# Nanobody design against a DUF1330 domain-containing protein

The target was a DUF1330 domain-containing protein from Gammaproteobacteria.

Target sequence: MEQKTPAYFIFNVTIHDYEAIKPYQEKVSSTYKPYGGKALVLTNNFETIEGNPLQGHLVILQFEDIQQAHAWHGSKAYQEILPYREKASTTNAWLVEGIFTK

Starting nanobody sequence: EVQLVESGGGVVQPGRSLRLSCAASGFEDGWYIDHWVRQAPGKGLEWIGNIDLNGGTSYNPSLKSLVTISRDDSTNTLYLQMNSLRAEDTAIYYCARSGVFSPPGSFDYWGKGTLVTVSS

Predicted starting complex, target first:
């Protein structure tokens, strides 16, 4: 049996309204921590090694497994703050599993 | 209701070290970046450096060898360690807080500052 694999929520956020996003950035960490979520990447500063530049902000949240990632995203706490990000930004979000190492 | 309060300023002899503190209160557990900024008499604001959510630090290149920023998350306290102080380090030192999405150079919250005077 393989052990649990971590799951990663990846967001690329282009902010259109810096004031409107503030409630989201103030509260989002309290929504994912109960699900074992951790912020690994929060940046708008990129070095382009190959291809097209990455733009906006990159967010990577790690969860213990994909069930916890889904539970967080569907949680009442997160869903209540999600409209602030939706109104303030254009965002793409992806959920992927990590690979088991060992 | 949210508040940043600096402390640890005072008169210090050249060549000595000093550690400043900044206590944060009233904030939610948000996606913030914490900064130190100073203003010498008659001068503009000079950014010293910052510390991100995970403890990564960045510094003004001209000050990098003289300063260290750290944070104690259990007490919500930000620190600035300054070494080999010189007369030109005399300034009001501010802590400031920005959101991770804030525009560059934009600071949403400021302390009222603590005065450091480097004098023989």
């Amino acid at each position: 049996m393989e052990q649990k694999t971590p799951a990663y929520f990846i967001f690329n956020v282009t902010i259109h309204d810096y004031e409107a996003i503030k409630p989201y950035q103030e509260k989002v960490s309290s929504t994912y921590k109960p699900y074992g979520g951790k912020a690994l990447v929060l940046t708008n500063n990129f070095e382009t090694i190959e291809g097209n530049p990455l733009q906006g902000h990159l967010v990577i949240l790690q969860f213990e497994d994909i069930q916890q990632a889904h539970a967080w995203h569907g949680s009442k706490a997160y869903q209540e703050i999600l409209p602030y990000r939706e109104k303030a930004s254009t965002t793409n979000a992806w959920l992927v599993e990590g690979i088991f190492t060992k | 209701e949210v508040q940043l309060v600096e402390s640890g300023g005072g008169v210090v002899q050249p060549g000595r070290s000093l550690r400043l503190s900044c206590a944060a209160s009233g904030f939610e557990d948000g996606w913030y970046i914490d900064h130190w900024v100073r203003q010498a008499p008659g001068k503009g604001l000079e950014w010293i450096g910052n510390i991100d959510l995970n403890g990564g630090t960045s510094y003004n290149p001209s000050l990098k060898s003289l300063v260290t920023i750290s944070r104690d998350d259990s007490t919500n306290t930000l620190y600035l360690q300054m070494n080999s102080l010189r007369a030109e380090d005399t300034a009001i030192y501010y802590c400031a807080r920005s959101g991770v999405f804030s525009p560059p150079g934009s600071f949403d919250y400021w302390g009222k500052g603590t005065l450091v005077t480097v004098s023989s």

All structures here were computed rather than measured, so every effect on binding is a prediction.

## The CDR1 loop and the target helix

The first mutant combined G30Y, N54D and P103L (numbered sequentially along the nanobody chain). In the starting design, binder G30 lay lightly against target Q25, E26 and S29, binder N54 hydrogen-bonded to the backbone of target A39, and binder P103 rested on target Y18. Predicted binding was far weaker. The tyrosine met target E26 and the leucine kept the proline's contact, but the aspartate lost the hydrogen bond, and binder E28 lost its salt bridge to target K27. Crowding beside the helix and removal of a hydrogen-bond donor were both plausible causes. The starting design remained the current lead.

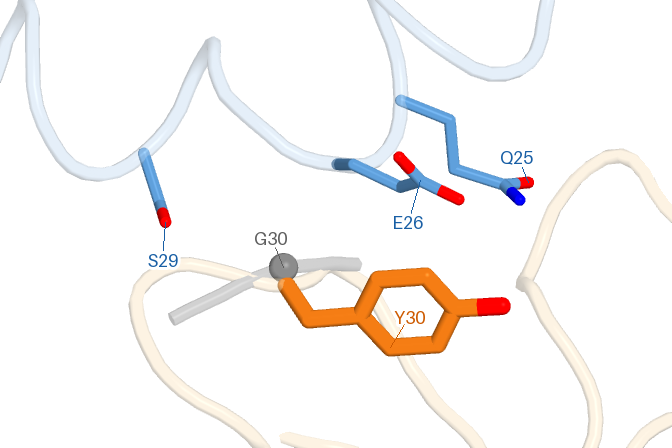
G30Y beside target Q25, E26 and S29, with the old side chain in gray, the new one in orange and target residues in blue. Each close-up shows one of several predicted models, with close polar atoms joined by dashes; the discussion ignores those that don't recur across predictions.

W31L replaced a tryptophan that touched target Q25, V28, Y32, L42, V59 and L61 and hydrogen-bonded to target Y32. The mutant was predicted to bind worse. Leucine preserved a backbone hydrogen bond with target Q25 but packed only against V28 and L42. It was probably too small to fill this largely hydrophobic space between helix and sheet, and its side chain could not make the hydrogen bond.

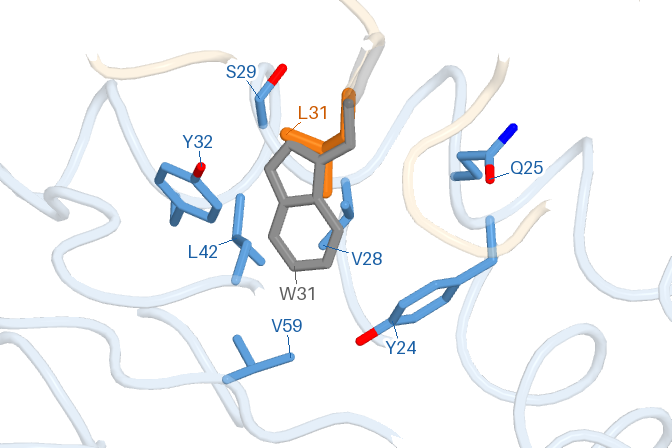
W31L among target Y24, Q25, V28, S29, Y32, L42 and V59.

## CDR3 and its neighbors around target Q25

V100I enlarged a valine whose main contact was a backbone hydrogen bond to target H57. Predicted binding hardly changed, and the mutation was not kept. Isoleucine retained the bond and reached target L42. Other contacts appeared, including a hydrogen bond from binder Y109 to target E26, but the salt bridge to target K27 and some packing by binder W31 disappeared. The gains and losses may have canceled.

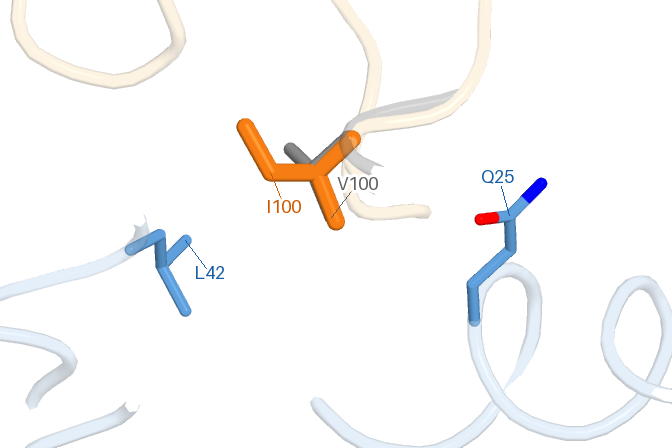
V100I near target Q25 and L42.

G99F put an aromatic ring where glycine had only grazed target Q25. It was predicted to boost binding, and this mutant became the current lead. The phenylalanine lay against target K22, Q25 and E26, while the backbone hydrogen bond of binder V100 moved from target H57 to Q25. Long polar side chains have nonpolar stems, and the ring probably helped by covering those along the helix.

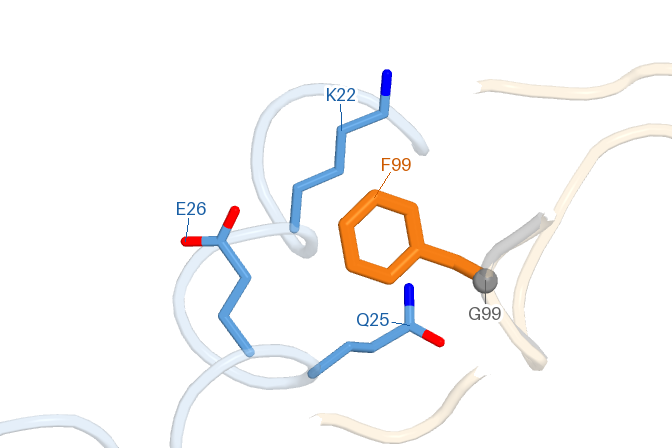
G99F alongside target K22, Q25 and E26.

With F99 in place, the next mutant added D29S, Y32D and S102N. Binder D29 had formed a salt bridge with target K33 and a backbone hydrogen bond to target S29, while binder Y32 and S102 had skimmed target E26 and Y18, respectively. The combination ranked far lower. The new serine kept the backbone bond but made only a hydrogen bond to target K33. The aspartate found no stable partner, the asparagine just brushed target K22, and the salt bridge to target K27 was lost. Poorer pairing with the two lysines may have contributed, though no mutation was tested alone.

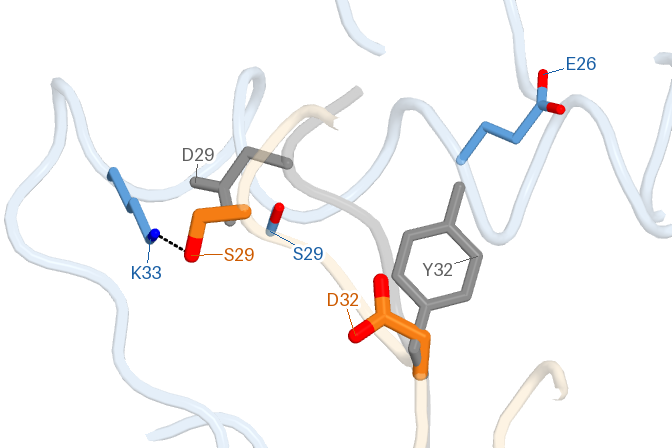
D29S and Y32D near target E26, S29 and K33.

F101W enlarged a ring already surrounded by target I15, Y18, I21, Q25, H57 and V59. By the model, this mutant was about as likely to bind as the current lead, so phenylalanine stayed. Tryptophan added packing against target V13 and Y24 and a hydrogen bond to H57, while binder D108 came near the like-charged target E19. That repulsion may have offset the new contacts, or phenylalanine may already have filled the pocket adequately.

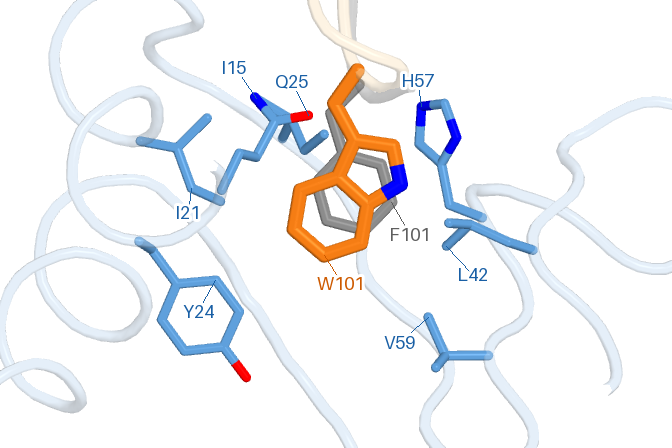
F101W among target I15, I21, Y24, Q25, L42, H57 and V59.

D29S, Y32R and F99P together altered the salt bridge to target K33, the slight contact with target E26, and the ring covering target K22, Q25 and E26. They were predicted to diminish binding greatly. Serine kept only the backbone bond, arginine made no lasting contact, and proline touched only target Q25. Binder D108 also lost its salt bridge to target K22. The likely costs were lost charge pairs and less coverage of the helix, and proline may also have constrained the loop.

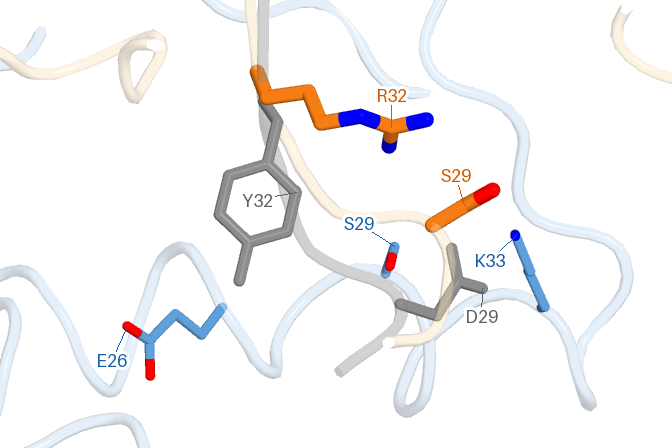
D29S and Y32R near target E26, S29 and K33.

Another mutant carried Y32L, L53D and F99I. Binder Y32 had been marginally in contact with target E26, as had binder L53 with target A39 and L42, while binder F99 covered the helix. Predicted binding was much weaker. Isoleucine reached the same target residues as phenylalanine, but neither of the other new side chains held a contact. Binder D29 settled against target S29 and S30, binder E28 lost its packing and salt bridge, and binder V100 lost its hydrogen bond. This suggested that the loops had shifted, for which no single mutation could be blamed.

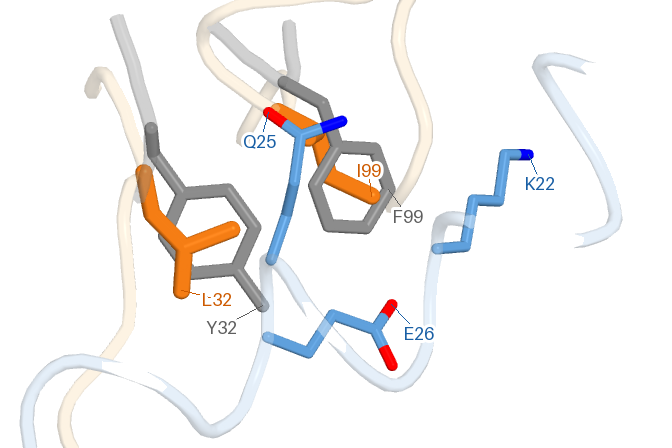
F99I and Y32L beside target K22, Q25 and E26.

V100A, S102T and S106N all fell in CDR3. The valine had touched target L42 and made a backbone hydrogen bond to target Q25, binder S102 had grazed target Y18, and binder S106 had no consistent partner. The mutant ranked about level with the current lead and was set aside. Alanine kept both of the valine's interactions, and the other two positions remained peripheral, which probably explained the tolerance.

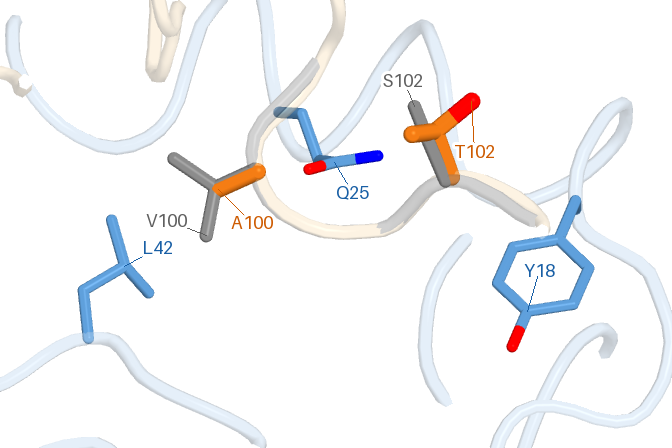
V100A and S102T near target Y18, Q25 and L42.

W31L, F99T and D108W replaced the tryptophan between the target's helix and sheet, the ring on the helix, and the aspartate paired with target K22. The model rated this mutant far less likely to bind. It could not be placed reliably on the target, so its contacts were unknown. W31L had been unfavorable alone, and removing two more interacting side chains may have compounded that loss.

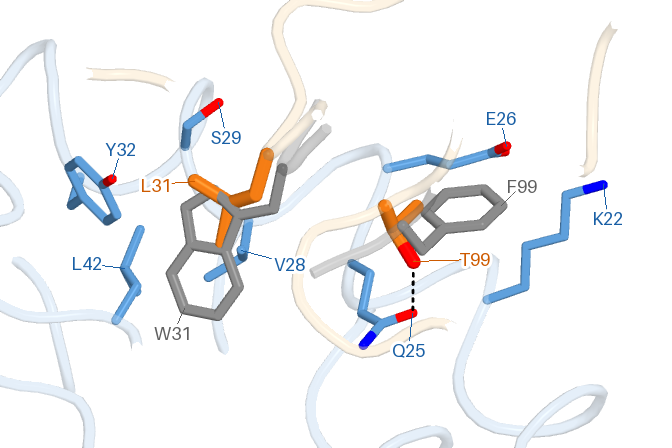
W31L and F99T with target K22, Q25, E26, V28, S29, Y32 and L42.

F107Y added a hydroxyl to a CDR3 ring that made no persistent contact with the target. Predicted binding was essentially unchanged, and the current lead stood. Tyrosine also stayed clear of the target, so the hydroxyl presumably had nothing there to engage.

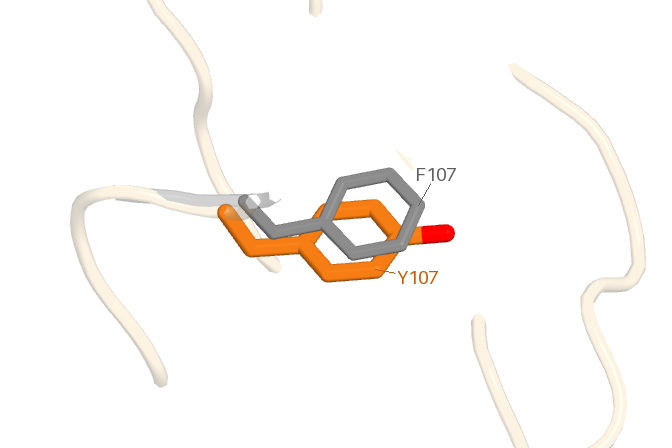
F107Y, with no target residue close enough to be drawn.

## The target sheet and the pocket beside H57

N54F, F101W and S102N were tried together. Binder N54 had hydrogen-bonded to the backbone of target A39, binder F101 had occupied the pocket by target I15, I21 and H57, and binder S102 had skimmed target Y18. This mutant was predicted to bind better and became the current lead, carrying all three mutations along with G99F. The new phenylalanine traded the hydrogen bond for packing along target A39, L40, V41 and L42. The tryptophan gained target V13, Y24 and L42 while giving up Y18 and V59, and the asparagine lightly touched target K22. Covering the hydrophobic strand was a plausible source of the gain, since F101W alone had been neutral, but N54F was never isolated and the mutations may have acted jointly.

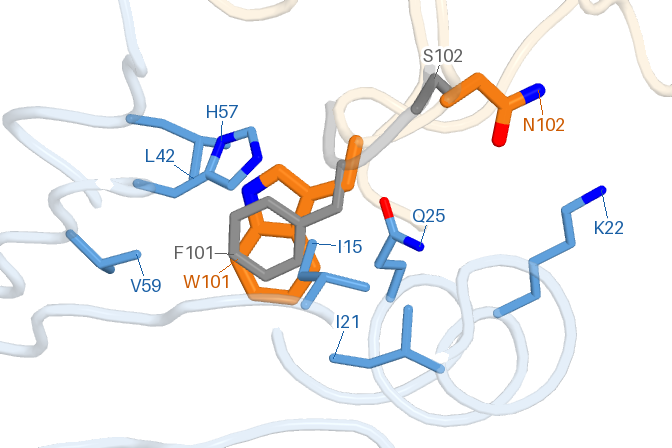
F101W and S102N among target I15, I21, K22, Q25, L42, H57 and V59.

F99H, V100I and W101Y then changed the ring on the helix, the valine against target L42, and the tryptophan in the pocket. The result ranked lower than the current lead. Histidine kept the helix contacts and added a hydrogen bond to target E26, and isoleucine behaved like valine. Tyrosine no longer reached target V13, Y24 or L42, and binder D108 approached target E19. Because phenylalanine had earlier matched tryptophan at position 101, size alone seemed an unlikely cause. The cost of burying more polar rings may have mattered more.

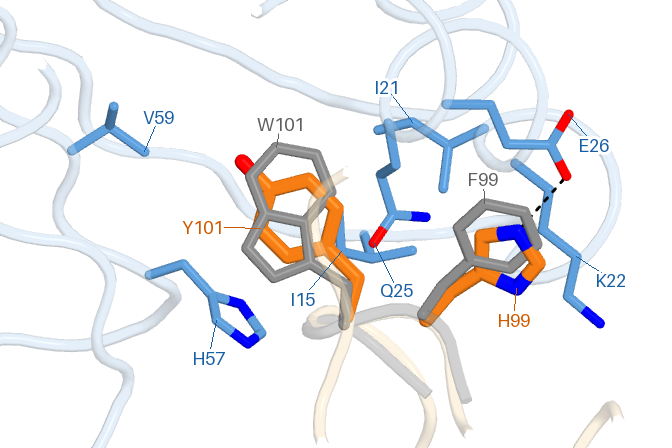
W101Y and F99H with target I15, I21, K22, Q25, E26, H57 and V59.

## The binder loops between helix and sheet

G30L, W31N and F99Q replaced the glycine next to the helix, the tryptophan lodged against target V28, Y32 and L42, and the ring over target K22, Q25 and E26. The set was predicted to diminish binding sharply. No dependable binding geometry emerged, so contacts could not explain the result. Exchanging two aromatic side chains for amides probably removed much of the packing, and leucine may have crowded the helix.

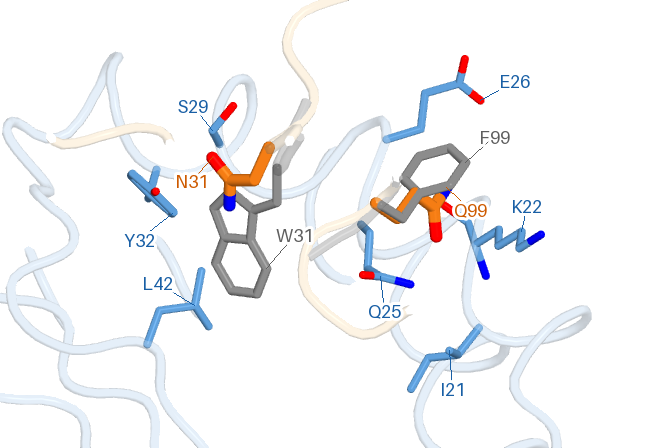
W31N and F99Q, overlaid on the earlier design's pose, with target I21, K22, Q25, E26, S29, Y32 and L42.

The next mutant combined G30E, Y32F and F54E. Binder G30 and Y32 had only brushed the helix, whereas binder F54 had covered target A39 through L42. It was predicted to bind far worse. Binder E30 formed a salt bridge with target K33, hydrogen-bonded to target Y32, and touched target A39 and L42. However, binder E54 left the strand, binder F32 stayed marginal, and binder E28 lost its contacts with target E26 and K27. A charge probably suited the hydrophobic strand poorly, and the new contacts at position 30 may have come at the price of displacing CDR1.

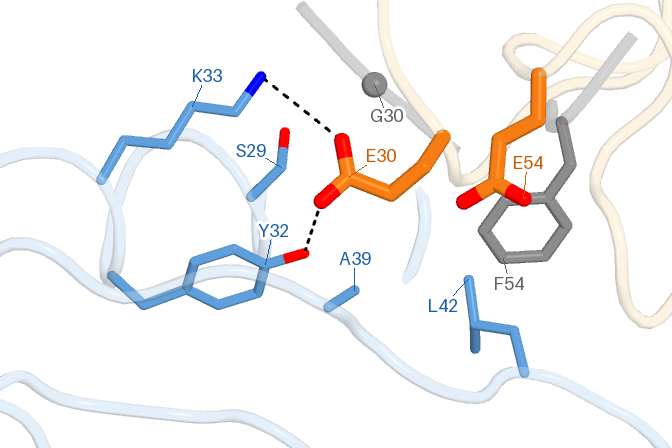
G30E and F54E, with the old binder overlaid on the new pose, near target S29, Y32, K33, A39 and L42.

W31D, F54M and P103F changed the tryptophan between helix and sheet, the ring on the strand, and the proline against target Y18. By the model, binding became much less likely. The nanobody's position was too uncertain for contacts to be read. A short, charged aspartate in the tryptophan's hydrophobic site was a reasonable suspect, although the other mutations could have contributed.

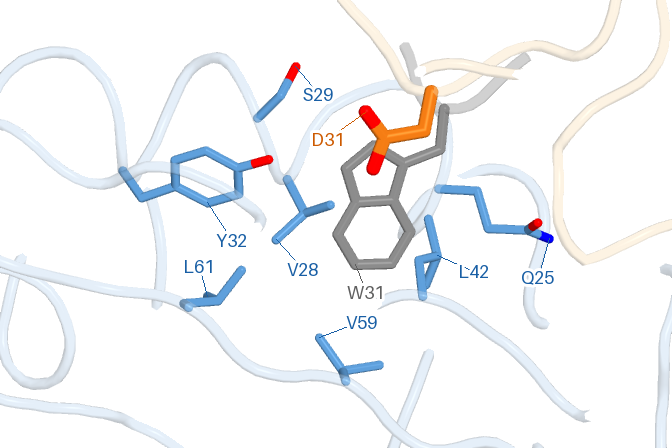
W31D, overlaid on the earlier design's pose, among target Q25, V28, S29, Y32, L42, V59 and L61.

G30H, made alone, gave a side chain to the glycine lying close to target Q25, E26 and S29. The mutant ranked far lower. Histidine packed against target E26, binder E28 ceased to, and binder D29 gained packing against target K33. These modest changes did not account for so large an effect. Every mutant that replaced G30 fared badly, suggesting that the loop needed glycine's small size or backbone freedom.

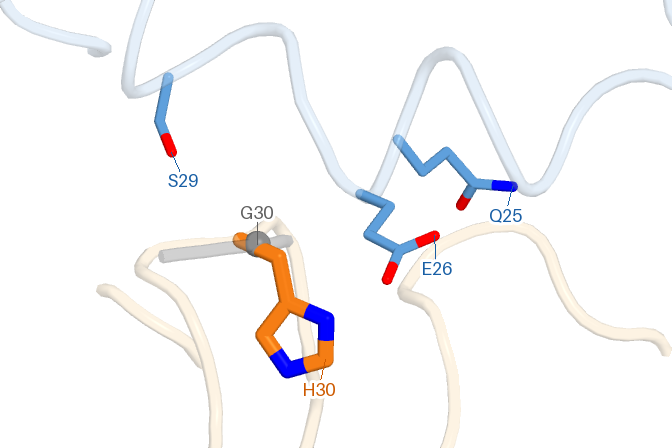
G30H beside target Q25, E26 and S29.

V100A shortened the valine that touched target L42 and made a backbone hydrogen bond to target Q25. Predicted binding stayed about the same, and valine was retained. Alanine kept the hydrogen bond, although both it and binder W101 lost contact with target L42, and binder D108 lost its packing against target K22. Together with the neutral V100I result, this suggested that the exact size of this side chain mattered little.

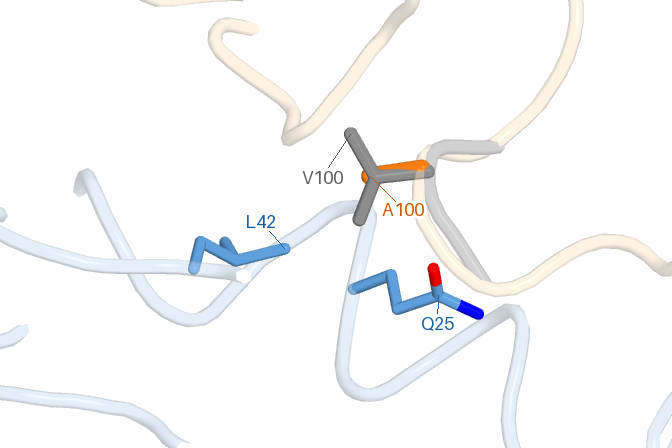
V100A near target Q25 and L42.

## The whole interface

The best design carried N54F, G99F, F101W and S102N. It was predicted to bind far better than the starting nanobody, and its interface was modeled with confidence.

Final nanobody sequence: EVQLVESGGGVVQPGRSLRLSCAASGFEDGWYIDHWVRQAPGKGLEWIGNIDLFGGTSYNPSLKSLVTISRDDSTNTLYLQMNSLRAEDTAIYYCARSFVWNPPGSFDYWGKGTLVTVSS

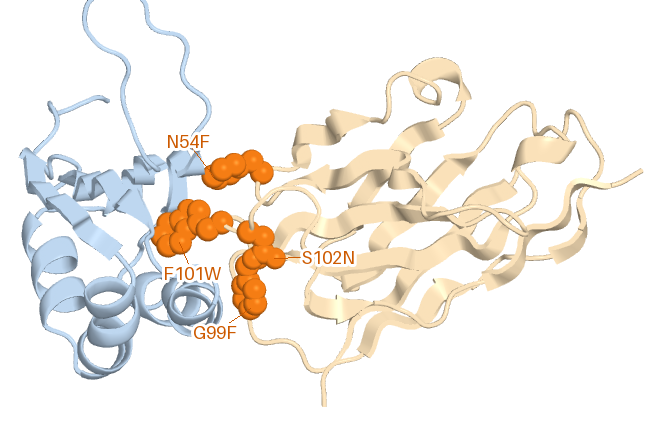
The final complex, with the target in pale blue, the binder in pale orange and the side chains that differ from the start as orange spheres.

The predictions favored aromatic side chains spread over the target's helix and adjoining sheet. The clearest evidence, from single mutations, supported binder W31 between the two, hydrogen-bonded to target Y32, and binder F99 across target K22, Q25 and E26. The pocket by target I15, I21 and H57 accepted phenylalanine or tryptophan at binder position 101. Binder F54 on the strand from target A39 to L42 was favored as part of a combination.

Around that core, the best model had backbone hydrogen bonds from binder positions 31, 100 and 101 to target Q25. It also paired the acidic binder residues E28, D29 and D108 with target K27, K33 and K22, respectively, though none of these pairs was tested alone. Binder positions 100, 102, 106 and 107 tolerated conservative changes.

The predictions argued most directly against replacing binder G30 or shrinking W31. Less certainly, because the mutations came in groups, they also disfavored acidic residues at binder positions 53 and 54, polar or nonaromatic replacements for F99, and removal of the acids that met the target's lysines.